# Reshaping an antibody against a CheW-like domain

The binder covers a surface made mostly of β-strands, where hydrophobic side chains lie among charged ones. The target is a CheW-like domain-containing protein from Pseudomonadota, possibly just one domain of it, and the binder is an antibody Fv.

Target: MIRLVLLKVDGQTYALHLEAVDRILRMVEVTPLPGAPDVVEGVVNIQGEVVPVVSIRRRLGLTHRAVGVSDSLVVARARTRRLAIIAESVLGVVERPADAVVSTSDIARGIQHIEGVLKTSDGLVLIHDLDRFFSPEEEQSLDLALERG

Starting design: VH: EVQLQESGPSLVKPSQTLSLTCSVTGDSNDNDFWSWIRKFPGNKLEYMGYIFLADMPFYHPSLKSRISITRDTSKNQYYLQLNSVTTEDTATYYCARPPTEYWGQGTSVTVSS VL: DIVLTQSPATLSVTPGDSVSLSCRASQSVGSALHWYQQKSHESPRLLIKYASDLESGIPSRFSGSGSGTDFTLSINSVETEDFGMYFCQQSDDPLQTFGGGTKLEIK

Computed backbone of the complex, before any changes:
Amino acid sequence: MIRLVLLKVDGQTYALHLEAVDRILRMVEVTPLPGAPDVVEGVVNIQGEVVPVVSIRRRLGLTHRAVGVSDSLVVARARTRRLAIIAESVLGVVERPADAVVSTSDIARGIQHIEGVLKTSDGLVLIHDLDRFFSPEEEQSLDLALERG
Amino acid sequence: EVQLQESGPSLVKPSQTLSLTCSVTGDSNDNDFWSWIRKFPGNKLEYMGYIFLADMPFYHPSLKSRISITRDTSKNQYYLQLNSVTTEDTATYYCARPPTEYWGQGTSVTVSS
Amino acid sequence: DIVLTQSPATLSVTPGDSVSLSCRASQSVGSALHWYQQKSHESPRLLIKYASDLESGIPSRFSGSGSGTDFTLSINSVETEDFGMYFCQQSDDPLQTFGGGTKLEIK
């Protein structure tokens, strides 16, 4: 069984593994981070830790939208760092057998940050792999920007 | 073996707050979440909501203004509060996690003056 | 909300009869539909998970079928212990919902 947190971004539903999510917070003011990759909105302080805030919209090349006060901040762990993901809303949790997920190896090799696809009542849900969210170039740029800040 | 037991008052007056406790014993996954479900007279079941992560609730939209679900992980207990009750809140209340076999025995709550 | 409509509301049978209970969803739930039995003064008992997966300890006379919007619970040769309420439930959406139930009663 896999458990997924469903997020709404730009009218579409995306998912993260529940095990990767630490907390869900109300949106707070984001501090800009000069030199950071385009997918990084900035940083926030979470219990003394500087956490990059990332945009699924920017990762997918969607139209830019100003961060809303009613948005949610999904704090999650990737292999190398914690991230905070902006979501317009958190729709809840679903549980599925692992074989209900169609692997991206069966669909497209060019979608590096998408782990697989789940079919739901509202359509297809893309399951994001946070460990692959950044390219190596983006990781380097983010590391440099965080050192200057 | 995982066991669940609801506890709380069996009679509540209209306009008051209904407060119930779900105690979970036996082996459980710390990442699991437990739901509150109620069965009305006439056998209609309603999924009221659940809490996941430490403090992230999910509520049925019709109850959002009146419901609170919280947990105490040190006691492995889950709590339901339902504010401003009416006679229409008379039901048997269960803690459970559908679609699993794990259901409490249920506690009957009557709302009447 | 995903509405689950169960039919018939009541089914009167003699032990030994075979029966089918229907659950229809207002939109596709894939295979995320489950069946419960509830006898008087008891908690719901899970019978079938994910449309057709029989739970451990449930007699093989119970079976489930369907996908999308139309689902069926079948009981082959009803026994006296089978009388009671039967509910379907969907978990495709985070807002899980239950059907209105079918009462299986002795004729």
């Amino acid at each position: 069984m896999i458990r997924l947190v469903l997020l709404k971004v730009d009218g579409q539903t995306y998912a993260l593994h529940l095990e990767a999510v630490d907390r869900i917070l109300r949106m707070v003011e984001v501090t800009p981070l000069p030199g950071a990759p385009d997918v990084v909105e900035g940083v926030v302080n979470i219990q003394g830790e500087v956490v990059p805030v990332v945009s699924i919209r920017r990762r997918l090349g969607l139209t830019h939208r100003a961060v809303g006060v009613s948005d949610s901040l999904v704090v999650a762990r990737a292999r190398t760092r914690r991230l905070a993901i902006i979501a317009e809303s958190v729709l809840g949790v679903v549980e599925r057998p692992a074989d209900a997920v169609v692997s991206t190896s069966d669909i497209a090799r060019g979608i590096q940050h998408i782990e697989g696809v789940l079919k739901t009542s509202d359509g297809l849900v893309l399951i994001h792999d946070l460990d692959r969210f950044f390219s190596p170039e983006e990781e380097q740029s983010l590391d440099l920007a965080l050192e200057r800040g | 073996e995982v066991q669940l037991q609801e506890s709380g008052p069996s009679l509540v007056k209209p306009s008051q707050t209904l407060s119930l406790t779900c105690s979970v014993t036996g082996d459980s996954n710390d990442n699991d979440f437990w739901s509150w479900i109620r069965k009305f007279p006439g056998n209609k079941l309603e999924y009221m909501g659940y809490i996941f992560l430490a403090d992230m609730p999910f509520y049925h939209p019709s109850l959002k203004s009146r419901i609170s679900i919280t947990r105490d992980t040190s006691k492995n207990q889950y709590y339901l509060q339902l504010n401003s009750v009416t006679t229409e809140d008379t039901a048997t209340y269960y803690c459970a996690r559908p679609p699993t076999e794990y259901w409490g025995q249920g506690t009957s709550v009557t709302v009447s003056s | 909300d995903i509405v689950l409509t169960q039919s018939p509301a009541t089914l009167s049978v003699t032990p030994g009869d075979s029966v089918s209970l229907s659950c229809r969803a207002s939109q596709s739930v894939g295979s995320a539909l489950h069946w419960y039995q509830q006898k008087s003064h008891e908690s719901p008992r899970l019978l079938i998970k994910y449309a057709s997966d029989l739970e451990s300890g449930i007699p093989s006379r119970f079976s489930g079928s369907g996908s999308g919007t139309d689902f069926t619970l079948s009981i082959n040769s009803v026994e006296t212990e089978d009388f009671g309420m039967y509910f379907c439930q969907q978990s495709d959406d985070p807002l899980q919902t239950f059907g209105g139930g079918t009462k299986l009663e002795i004729k």

All structures and binding effects are computed, not measured. H: and L: mark the antibody's heavy and light chains, and unprefixed residues belong to the target. Numbering is sequential along each chain. Every trial is compared with the parent sequence, the best design up to that point.

## Trial 1: H:Asn31 to Tyr, L:Pro94 to Val

What follows from changing CDR-H1 and CDR-L3 together?

Prediction: Affinity decreases sharply, and no reliable pose emerges. In the parent, H:Asn31 hydrogen-bonds to Arg3 through its backbone, while L:Pro94 rests against Leu6 and the strand from Leu91 to Val94. Neither substitution can be blamed individually.

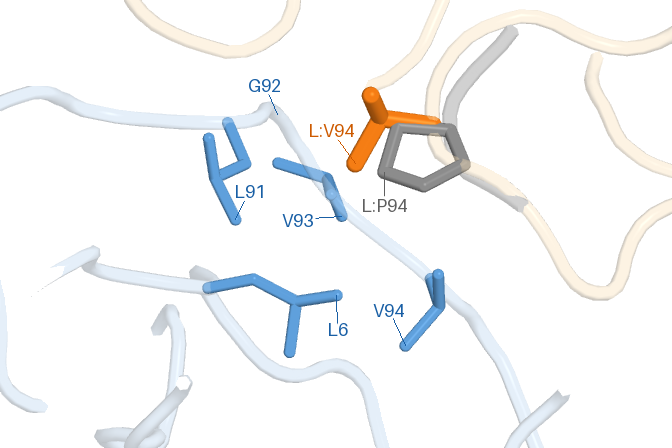
L:Pro94 to Val laid onto the parent's pose near Leu6 and Leu91 to Val94, with the old side chain gray, the new orange and target residues blue. These views use one predicted model apiece and draw its polar contacts as dashes; only those that persist from model to model count as bonds in the text.

## Trial 2: L:Ala32 to Asn, L:Asp92 to Glu

How do two longer light-chain side chains fare?

Prediction: Affinity increases, and both substitutions enter the parent sequence. L:Asn32 packs against Arg96, which alanine only grazed. L:Glu92 gives up contact with Thr120 but keeps the salt bridge to Arg96 and the hydrogen bonds to Arg96 and Ser121. Fuller enclosure of the arginine may explain the gain.

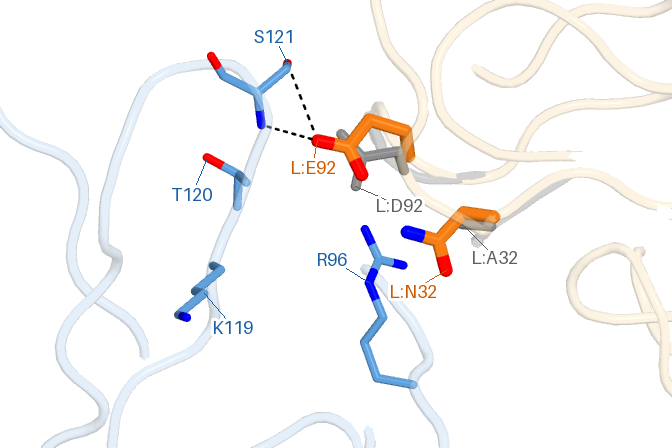
L:Asp92 to Glu and L:Ala32 to Asn beside Arg96, Thr120 and Ser121.

## Trial 3: H:Leu53 to His, L:Asn32 to Gly, L:Ser91 to Val, L:Asp93 to Glu

What happens when CDR-H2 changes alongside two light-chain loops?

Prediction: The complex is destabilized. H:His53 hydrogen-bonds to the backbone of Leu18 and Val21 but loses leucine's packing along Val21 to Ile24. L:Gly32 has no side chain to offer Arg96, while L:Val91 and L:Glu93 leave contacts unchanged. Lost packing may outweigh the new bonds.

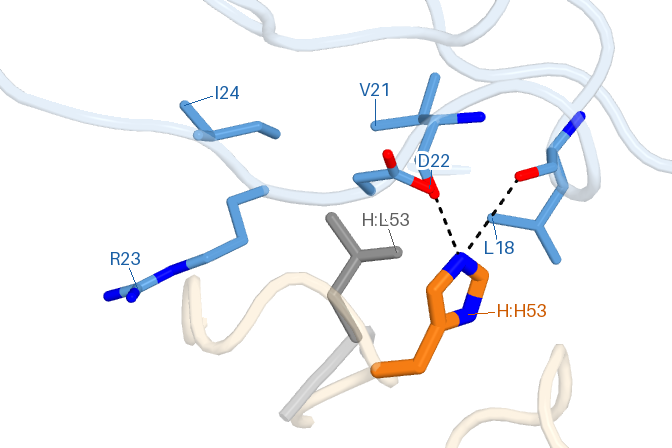
H:Leu53 to His near Leu18 and Val21 to Ile24.

## Trial 4: H:Asn31 to Gly, L:Tyr50 to Asn, L:Ser91 to Gly, L:Glu92 to Phe

Where do three smaller residues and a new ring lead?

Prediction: The variant is far inferior by the score, with no dependable pose. Phenylalanine cannot reproduce L:Glu92's salt bridge to Arg96, and asparagine lacks the ring that L:Tyr50 lays against Met1 and Pro97. Either could matter, as could loosening the loops with glycines.

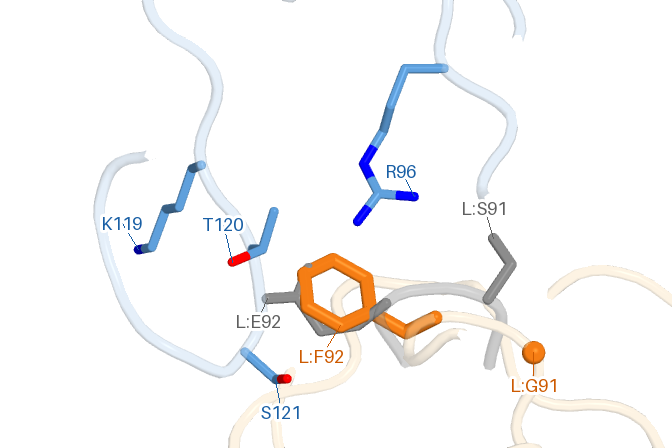
L:Glu92 to Phe and L:Ser91 to Gly near Arg96, Thr120 and Ser121.

## Trial 5: H:Phe58 to Glu, H:Arg97 to Gly, L:Pro94 to Leu

What if the heavy chain becomes more negative while CDR-L3 changes?

Prediction: Affinity falls steeply, and the pose is uncertain. Removing H:Arg97 should ease repulsion from Arg3. However, H:Phe58 and L:Pro94 both cover Leu91 and Gly92 in the parent, and a carboxylate probably suits that nonpolar patch poorly.

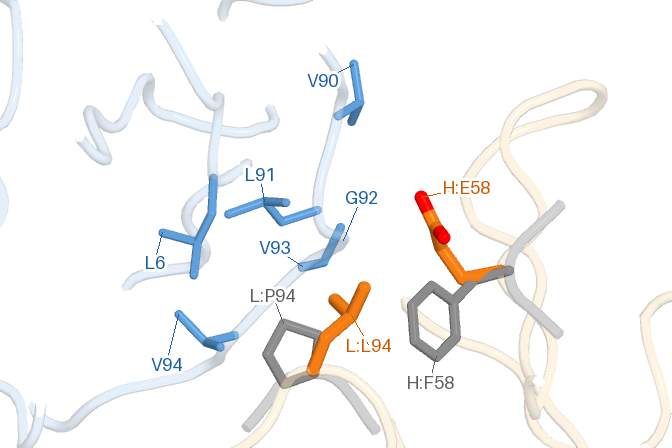
L:Pro94 to Leu and H:Phe58 to Glu laid onto the parent's pose near Leu6 and Val90 to Val94.

## Trial 6: H:Tyr50 to Arg, H:Leu53 to Glu, L:Tyr50 to Trp, L:Ser91 to Asp

How does the complex respond to three charges and a larger ring?

Prediction: It is strongly destabilized, leaving no credible pose. Charges replace the H:Tyr50 ring on Val93 and the H:Leu53 side chain against Leu18 and Ile24. Burying them may be costly, though the light-chain substitutions could also contribute.

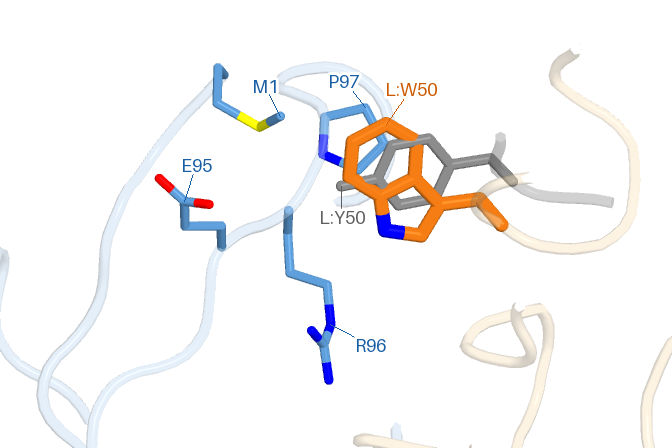
L:Tyr50 to Trp near Met1, Glu95, Arg96 and Pro97.

## Trial 7: H:Tyr50 to Lys, L:Asn32 to Tyr

What comes of removing one tyrosine and adding another?

Prediction: Affinity decreases. H:Lys50 still touches Val93 but loses the hydrogen bond to its backbone. L:Tyr32 keeps contact with Arg96, yet L:Tyr50 leaves Met1 and L:Glu92 loses its bond to the Ser121 backbone, perhaps because the new ring crowds its neighbors.

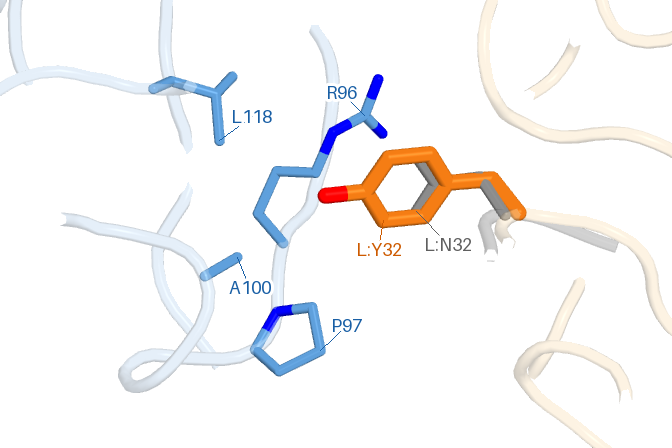
L:Asn32 to Tyr near Arg96, Pro97, Ala100 and Leu118.

## Trial 8: H:Phe33 to Trp, L:Tyr50 to Leu, L:Pro94 to Gly

What does redistributing bulk among three loops do?

Prediction: The variant is inferior by the score. H:Trp33, though larger, keeps Val93 but loses Arg3 and Leu18. L:Leu50 retains Pro97 without Met1 or the bond to the Glu95 backbone, and L:Gly94 merely brushes the strand. Thinner contact at all three sites probably accounts for the decline.

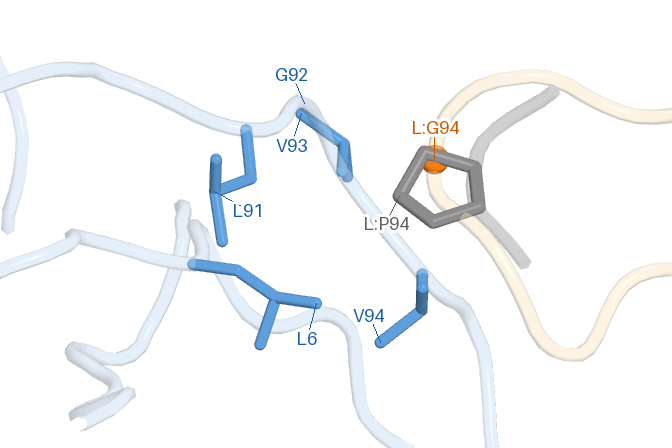
L:Pro94 to Gly near Leu6 and Leu91 to Val94.

## Trial 9: H:Phe52 to Asp, L:Gln27 to Trp, L:Tyr50 to Arg, L:Ser91 to Leu

How do two new charges and two new hydrophobic residues play out?

Prediction: Affinity drops greatly, and no pose can be trusted. Aspartate is a poor chemical substitute for H:Phe52 against Ile24 and Val93, and L:Arg50 could repel Arg96. The individual effects cannot be separated.

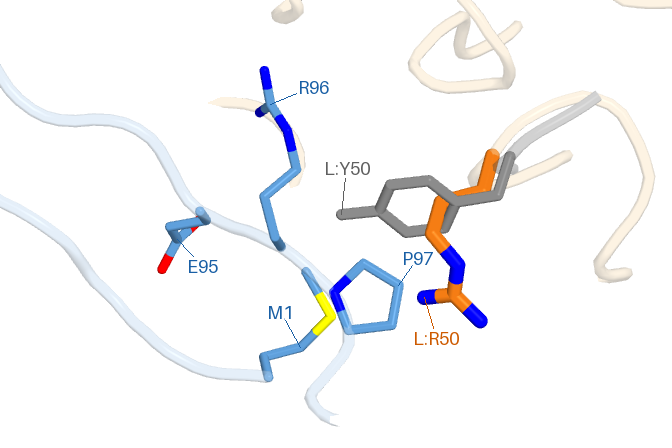
L:Tyr50 to Arg near Met1, Glu95, Arg96 and Pro97.

## Trial 10: H:Leu53 to Phe, H:Arg97 to Ser

What results from a ring in CDR-H2 and a serine in CDR-H3?

Prediction: The pair destabilizes the complex. H:Ser97 removes the like charge near Arg3, but H:Phe53 touches only Leu18, abandoning Val21 to Ile24. The ring may fit this stretch poorly.

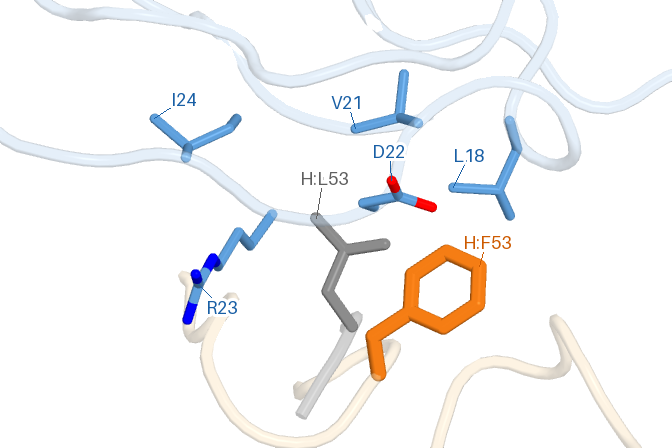
H:Leu53 to Phe near Leu18 and Val21 to Ile24.

## Trial 11: H:Phe33 to Gln, H:Phe52 to Tyr, L:Tyr50 to Ser, L:Asp93 to Asn

What is the effect of these four neutral, polar replacements?

Prediction: Affinity decreases. H:Gln33 and L:Ser50 make no lasting contact where rings once packed, suggesting that both sites need bulk. H:Tyr52 trades Ile24 for Leu18, and L:Asn93 stays peripheral.

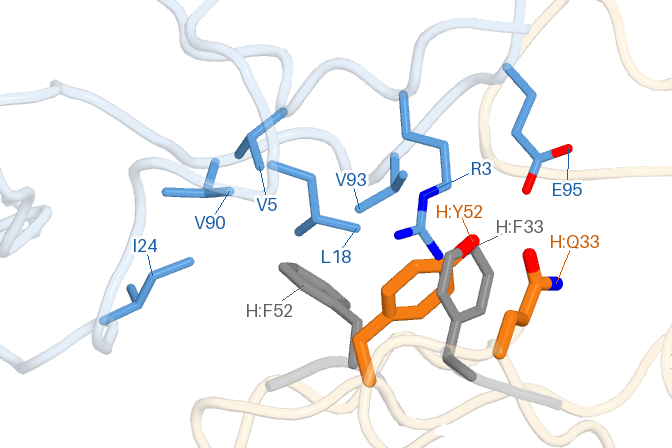
H:Phe52 to Tyr and H:Phe33 to Gln near Arg3, Leu18, Ile24 and Val93.

## Trial 12: H:Tyr50 to Gln, H:Leu53 to Lys

How do two flexible side chains perform in CDR-H2?

Prediction: Affinity is essentially unchanged, and the parent stays. H:Gln50 preserves both the packing and the hydrogen bond at Val93, so a ring seems dispensable here. H:Lys53 loses Asp22 to Ile24 but bonds to the Leu18 backbone, which may compensate.

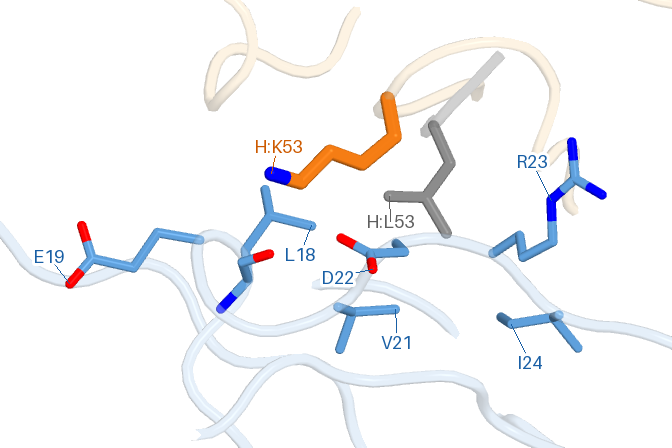
H:Leu53 to Lys near Leu18 and Val21 to Ile24.

## Trial 13: H:Leu53 to Ala, H:Ala54 to Gly, H:Met56 to Phe, L:Pro94 to Val

What happens when CDR-H2 is remodelled and the CDR-L3 valine returns?

Prediction: The complex is stabilized, and all four substitutions carry forward. H:Ala53 leaves Leu18 but forms a backbone-to-backbone hydrogen bond with Ile24, perhaps because it and H:Gly54 let the loop approach closely. H:Phe56 adds Val90 to methionine's Ile24 contact, and H:Phe52 gains Val90 and Gly92. L:Val94 covers less than proline did, but is tolerated here, unlike in trial 1's combination.

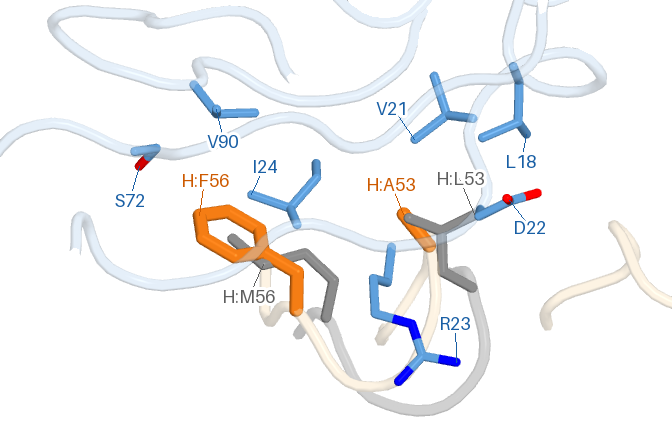
H:Leu53 to Ala and H:Met56 to Phe near Arg23, Ile24 and Val90.

## Trial 14: H:Asn29 to Ile, H:Phe33 to Tyr, L:Ser91 to Ile

What do two isoleucines and an added hydroxyl bring?

Prediction: The variant is superior by the score and becomes the parent sequence. H:Tyr33 keeps Val93, exchanges Leu18 for Arg3 and hydrogen-bonds to Glu95. L:Ile91 also packs against Glu95 while preserving serine's backbone bond to Arg96. H:Ile29 stays clear of the target, so engaging Glu95 is the likeliest explanation.

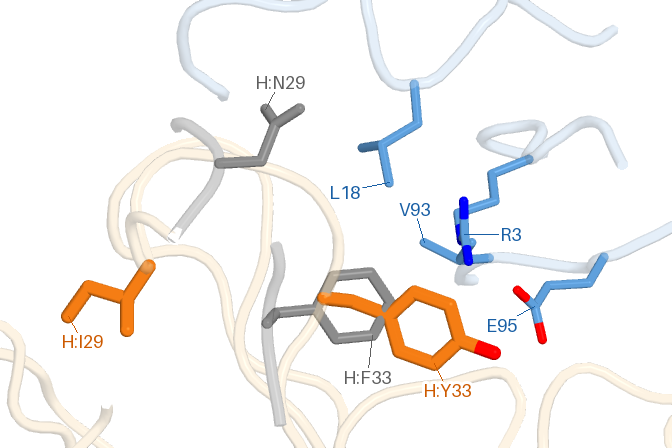
H:Phe33 to Tyr and H:Asn29 to Ile, with Arg3, Leu18, Val93 and Glu95.

## Trial 15: H:Tyr50 to Phe, L:Glu92 to Pro

What follows when both chains give up a polar group?

Prediction: Affinity decreases drastically, with no reliable pose. Phenylalanine lacks the hydroxyl that can bond to the Val93 backbone. Proline cannot form the Arg96 salt bridge and may distort CDR-L3. Either substitution could be responsible.

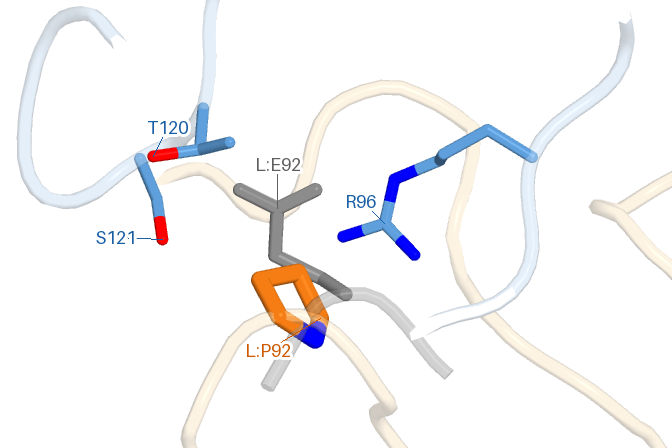
L:Glu92 to Pro near Arg96, Thr120 and Ser121.

## What the target asks of a binder

The best design combines trials 2, 13 and 14. It is predicted to bind far better than the start, with a confidently modelled interface.

Final design: VH: EVQLQESGPSLVKPSQTLSLTCSVTGDSIDNDYWSWIRKFPGNKLEYMGYIFAGDFPFYHPSLKSRISITRDTSKNQYYLQLNSVTTEDTATYYCARPPTEYWGQGTSVTVSS VL: DIVLTQSPATLSVTPGDSVSLSCRASQSVGSNLHWYQQKSHESPRLLIKYASDLESGIPSRFSGSGSGTDFTLSINSVETEDFGMYFCQQIEDVLQTFGGGTKLEIK

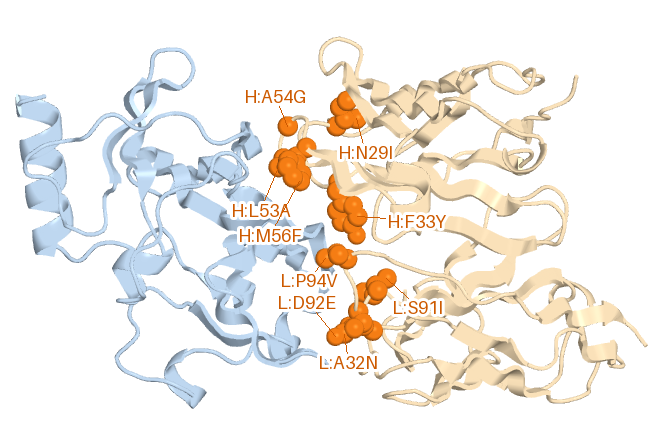
The final complex, with the target pale blue, the binder pale orange and side chains that differ from the start as orange spheres.

The predictions favor covering the hydrophobic patch of Ile24 and Val90 to Val93 with H:Phe52, H:Phe56 and L:Val94. A small residue at H:53 accompanies backbone pairing with Ile24, and H:50 appears to need a hydrogen-bonding partner for Val93, such as tyrosine or glutamine.

Around that patch, they favor acids facing arginines: H:Asp32 with Arg3, H:Asp55 with Arg23 and L:Glu92 with Arg96. H:Tyr33 and L:Ile91 engage Glu95, L:Asn32 flanks Arg96, and L:Tyr50 covers Met1 and Pro97.

Although no substitution is tested alone, the predictions argue against charges in place of H:Phe52 or H:Phe58, rings at H:53, replacing L:Tyr50 and removing the acid at L:92.